Designing a minibinder against ParE toxin

The surface of ParE toxin from Isosphaeraceae mixes oily side chains with charged ones. A binder must bury the former snugly while giving the latter partners to replace the water it pushes aside. Every structure and binding effect here comes from computation, not measurement.

The target sequence: MIGRYRLLPAADRDLDEQAGYLADNASLETALRYYDNAAASFATIAGMPGMGEHWESADLRLAGLRVWRIEGFEKHLIFYRHGDDGIDIVRVLHGARDIPSILESAAEE

The starting binder, a helical protein of 75 residues: SEYEALMKPIRKLQRIFAPAIWRLHRIAVRAENEGDEELAAEARRAHSELTAYARRVVGPLLEVADILRERERRQ

In silico complex, binder last:
């Protein structure tokens, strides 16, 4: 059955930042495709939440976090977990960034 | 270069269009999930129209930019 997902505010800002970067450095079509493929990936993992790999962290505030790659943008990682009604998309981050530091800093807030 | 001078405003247009199109999509999806059929229909229509408009604006600009780039590389 169709799973639901909710895009949390930080993940929403992440998408805008990355799509803005692509609009600046590649093209409108690349930025639009990034949004489309991200949304398709959200729907995929919402339908089968167990498909993403567990994100291993000693930080208990990150418990339950899973990772999935955006189709067609394989360096971009979706971080999600179970929410109240389906899954919550927590962050969307480029794999070249210092992801552990970013996730741990956001958890403290 | 003339290519780079043209690409600057093109990039600004793309940066304006892309997030606006995305926001309309998100509004439509939320409205559909909540059963707000009027908002969903209007957001889907606006999304389609803005996407088509953005392509009509940016496409010809990129064609000119491509020609400039090719001529500069062949010199």

The start has no reliably predicted position on the target and serves as the first running best. Every swap is made in the binder.

1. R55E: predicted binding deteriorates versus the running best. The swap turns a positive charge in the second helix negative. Neither version docks convincingly, so contacts cannot explain the drop.

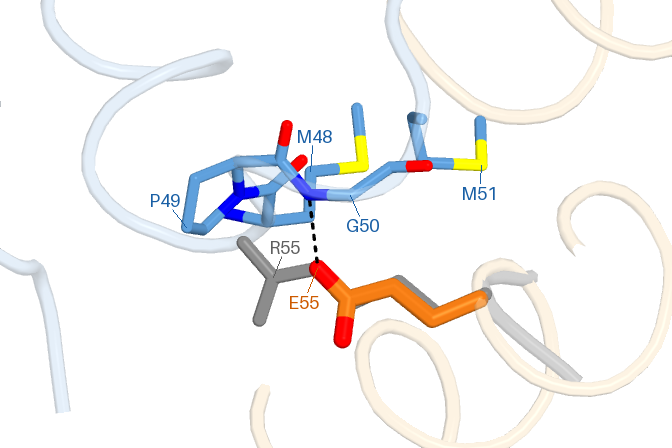
R55E near target M48, P49, G50 and M51, with the old binder laid onto the new pose, the old side chain gray, the new one orange and target residues blue. Only one of the repeated predictions is pictured each time, with dashes for its possible hydrogen bonds; only those that persist from model to model count as bonds in the text.

2. With R11Y, Q14R and F17D, predicted binding weakens. All three lie in the first helix. The binder's placement remains uncertain, and no single swap can be blamed.

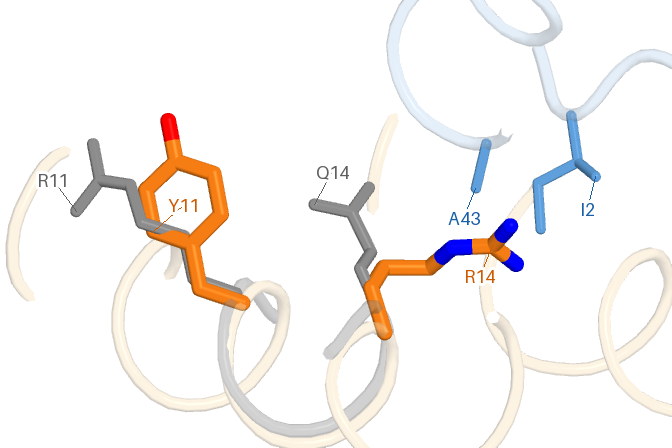
R11Y and Q14R near target I2 and A43, with the old binder laid onto the new pose.

3. R15K — predicted call: no difference. Where R15 has no dependable placement, K15 is modelled against target D24 in a salt bridge. Both side chains are positive, which may explain the tie. The binder keeps R15.

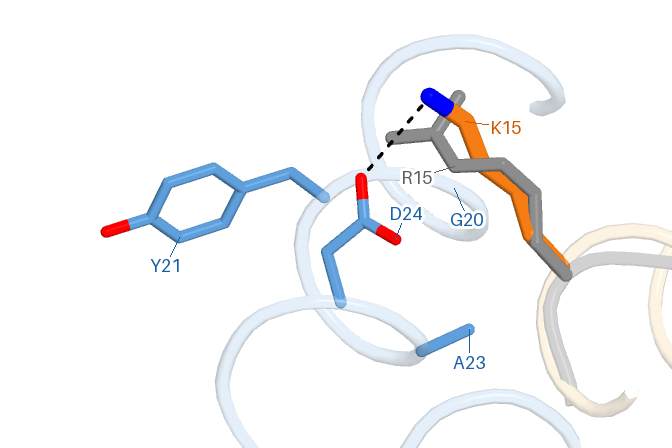
R15K with target G20, Y21, A23 and D24.

4. R23T: binding is expected to deteriorate versus the running best. A long, positive side chain in the first helix becomes short and neutral. With no trustworthy pose before or after, the cause stays open.

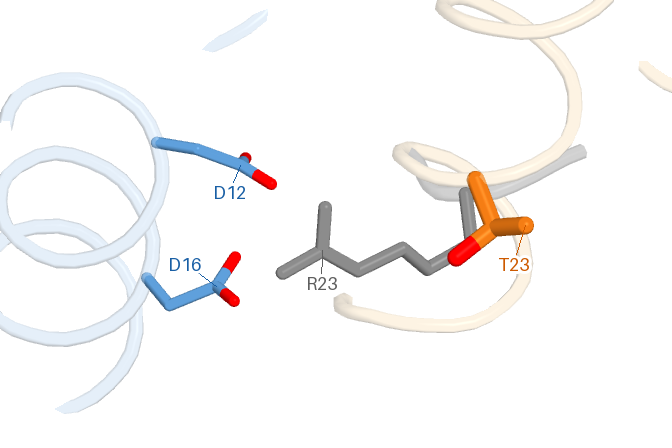
R23T with target D12 and D16.

5. With R26N, N33E and R55K, computed binding weakens. The first helix loses a positive charge and gains a negative one, while the second keeps its charge. Docking is still unresolved, and the effects cannot be separated.

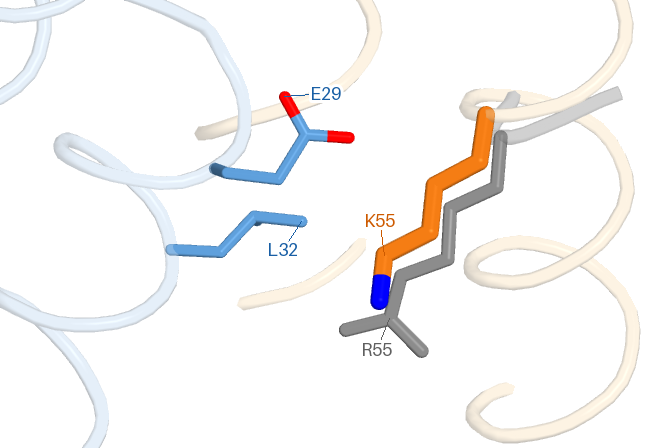
R55K with target E29 and L32.

6. R26K — predicted call: no difference. K26 forms a salt bridge with target D12, whereas R26 has no settled contacts to compare. Again, exchanging one positive side chain for another brings no gain, and the start remains the running best.

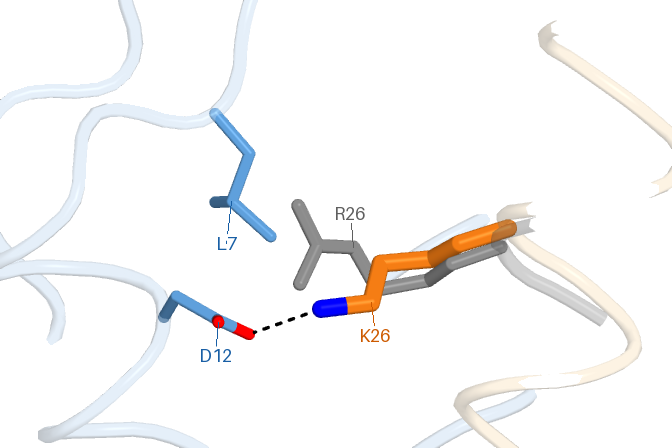
R26K with target L7 and D12.

7. A18L: predicted binding improves greatly over the running best. The alanine version has no settled pose, but L18, in the first helix, nestles among target A19, L28, A31, L32 and Y35. Leucine probably fills a hydrophobic hollow that alanine's methyl group cannot, anchoring the helix. This design becomes the running best.

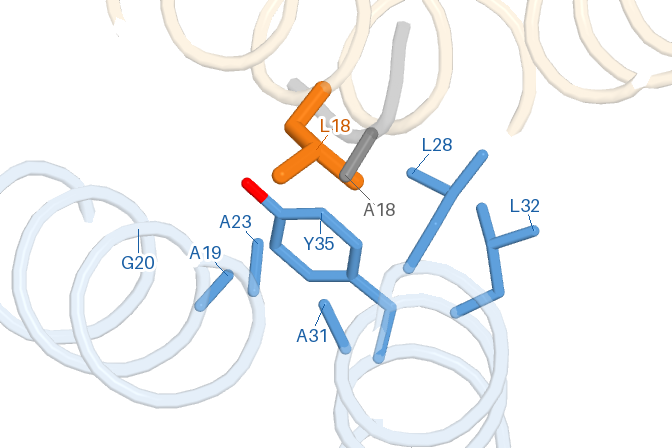
A18L with target A19, G20, A23, L28, A31, L32 and Y35.

8. With W22F, modelled binding weakens. One turn beyond L18, binder W22 lies against target L7, L15, Y35, A39 and F42 and hydrogen-bonds to target D12. F22 keeps only L7, L15 and Y35, and binder H25 also loses touch with target A39. Phenylalanine is smaller and lacks the ring NH, so both reach and hydrogen bonding likely matter. W22 stays.

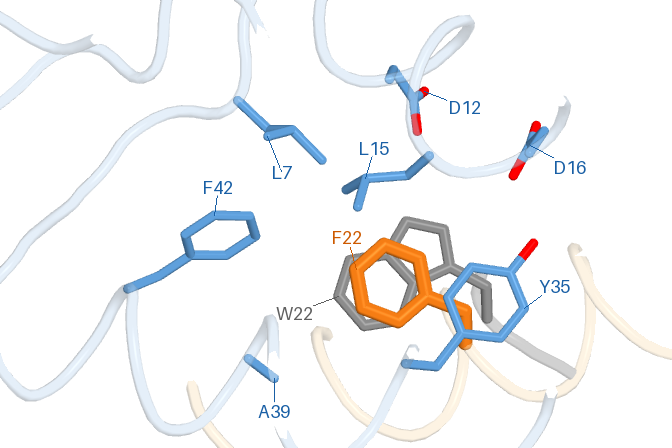
W22F with target L7, D12, L15, D16, Y35, A39 and F42.

9. L18Q — predicted call: much worse. Leucine's contacts with the target hollow give way to an uncertain pose. Glutamine is roughly as large, but burying its polar amide among these side chains is presumably costly. L18 stays.

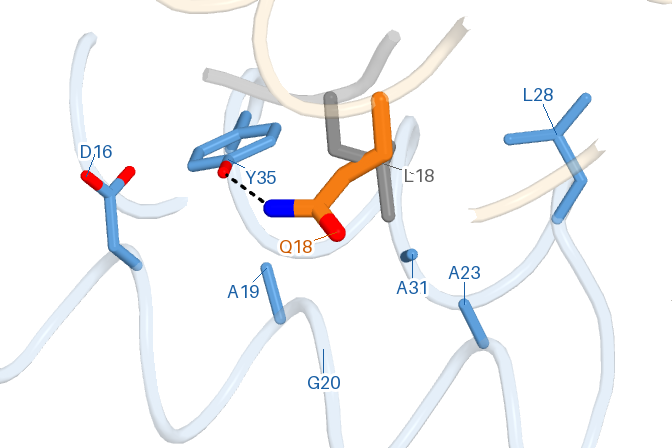
L18Q with target D16, A19, G20, A23, L28, A31 and Y35.

10. P19Q: computed binding improves over the running best. Binder P19 rests against target D16, while Q19 hydrogen-bonds to it. Removing proline may also steady the first helix. Elsewhere, binder N33 gains a backbone hydrogen bond to target R4, and two salt bridges disappear, from binder R23 to target D16 and from binder R26 to target D12. Q19 is carried forward.

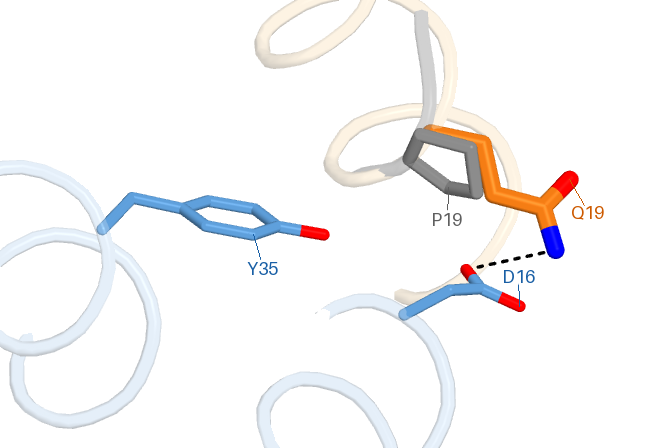
P19Q with target D16 and Y35.

11. With R30E, N33D and A46T, predicted binding improves. D33 keeps asparagine's backbone hydrogen bond to target R4 and now also packs against it, plausibly helped by their opposite charges. Binder positions 30 and 46 make no lasting target contact before or after. No swap can take the credit alone, and all three join the running best.

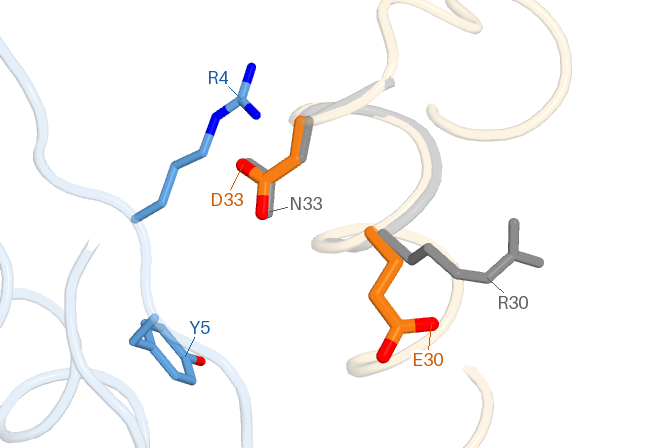
N33D and R30E with target R4 and Y5.

12. R15A, Q19L and R23Y — predicted call: much worse. In the running best, binder R15 touches target G20 and pairs with target D24, Q19 hydrogen-bonds to target D16, and R23 now pairs with target D12. After the swaps, no reliable pose remains. Stripping partners from three acids at once is a likely cause, though each swap's share is unknown. None is kept.

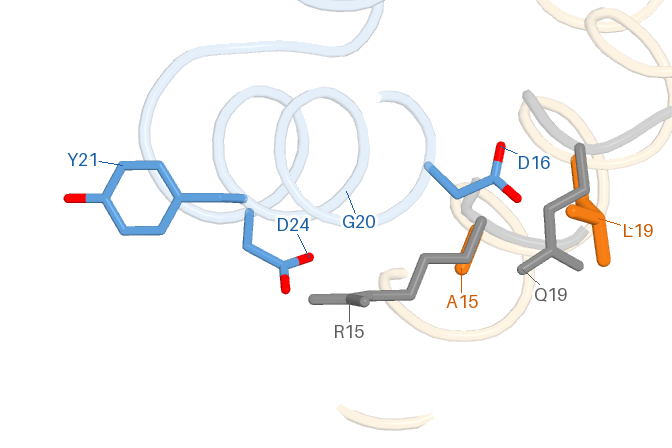
R15A and Q19L with target D16, G20, Y21 and D24.

13. R55M: modelled binding holds steady versus the running best. From the second helix, R55 leans on target E29 and L32 and forms a salt bridge with E29. M55 gives up the bridge but touches both residues and target L28, while binder Q19 stops packing against target D16. Added hydrophobic contact may offset the lost charge pair. R55 stays.

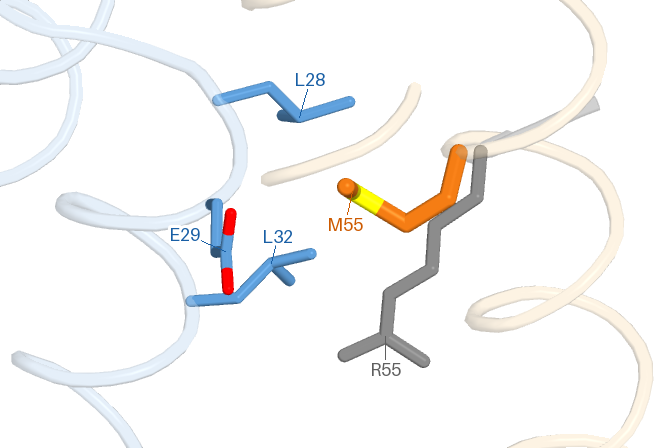
R55M with target L28, E29 and L32.

14. With Q14R, R23D and H25E, predicted binding weakens sharply. R14 keeps glutamine's contact with target A23, adding a hydrogen bond to its backbone and a salt bridge to target D24. E25 touches target A39 as histidine does, but D23 loses arginine's bridge to target D12. Binder V29 gains contact with target Y5, and Q19 loses its packing on target D16. Two new acids near an acidic surface may outweigh the gains, though neither is tested alone. The running best stands.

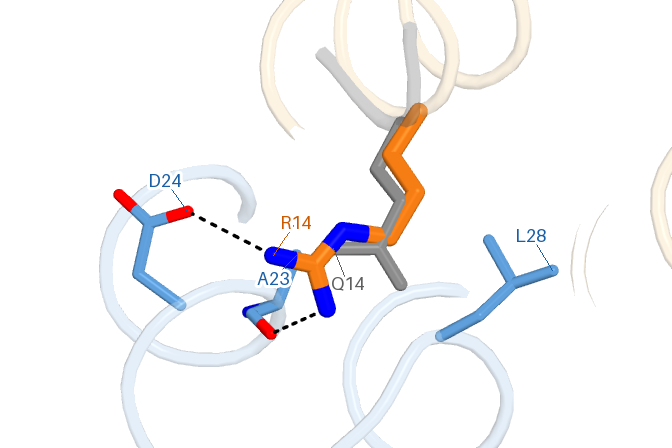
Q14R with target A23, D24 and L28.

15. Q19K, D33W and T51L — predicted call: no difference. K19 still packs against target D16, trading a hydrogen bond for a salt bridge. W33 keeps aspartate's contacts with target R4 and reaches target Y5, while L51 touches target L32 just as threonine does. Binder H25 loses target A39, and binder R55 loses target L32. Gains and losses may cancel, and the swaps are not kept.

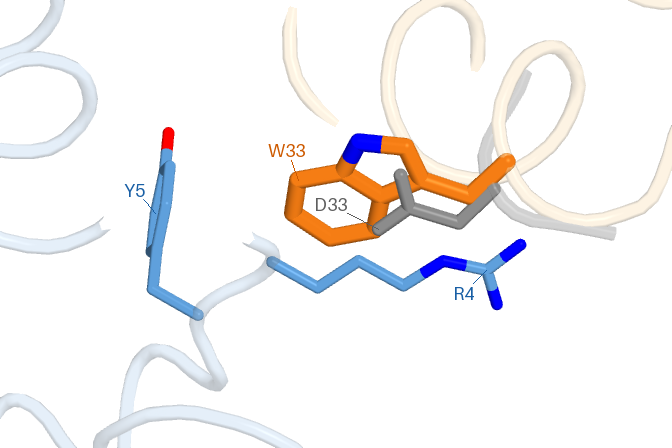
D33W with target R4 and Y5.

16. L18Y: computed binding deteriorates sharply versus the running best. Leucine sits against target L28, A31, L32 and Y35, but with tyrosine the binder has no dependable placement. The rigid, hydroxyl-tipped ring is probably too bulky or too polar for the hollow. L18 stays.

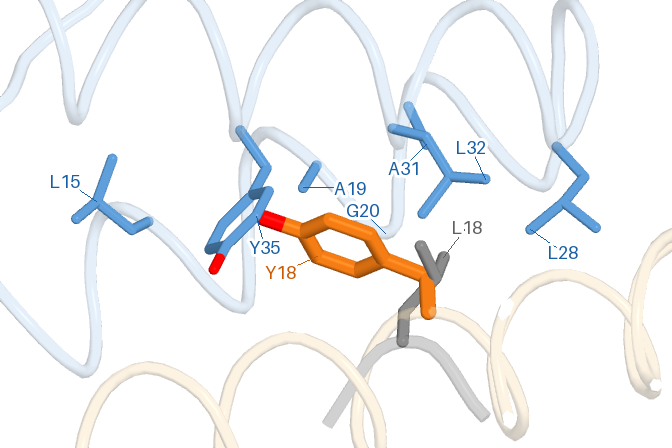
L18Y with target L15, A19, G20, L28, A31, L32 and Y35.

The best overall is design 11, which carries A18L, P19Q, R30E, N33D and A46T. It has a confidently modelled interface and is predicted to bind far better than the start.

Its sequence: SEYEALMKPIRKLQRIFLQAIWRLHRIAVEAEDEGDEELAAEARRTHSELTAYARRVVGPLLEVADILRERERRQ

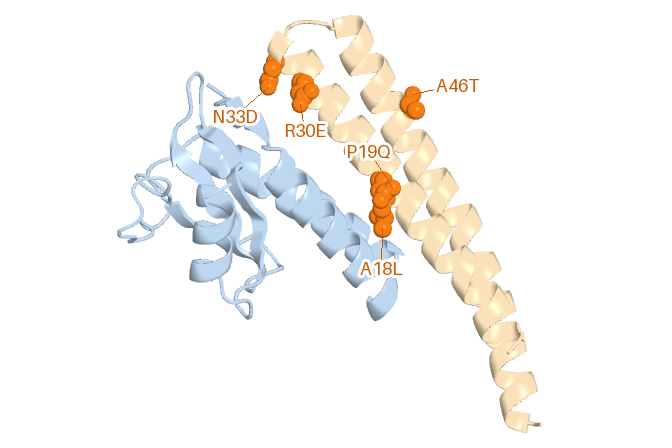
The final complex, with the target pale blue, the binder pale orange and side chains that differ from the start as orange spheres.

The predictions favor two hydrophobic anchors on the binder's first helix. Position 18 wants a medium-sized aliphatic side chain against target L28, A31, L32 and Y35, with leucine far ahead of alanine, glutamine and tyrosine. Position 22 prefers tryptophan to phenylalanine, spanning target L7, L15, Y35, A39 and F42 while hydrogen-bonding to target D12. Binder I21, T51, R55 and V58 extend the packing over target L28 and L32, and methionine serves about as well at 55.

Around this core, the predictions favor positive or hydrogen-bonding partners for the target's acids: binder R15 for D24, Q19 for D16 and R23 for D12. At the edge, binder R26 meets target Y5 and L7, and D33 meets target R4. They argue against shrinking either anchor, putting a polar or bulky side chain at 18, or keeping proline at 19. On weaker evidence from combined swaps, they also disfavor removing the acids' partners or adding negative charge at 23 and 25.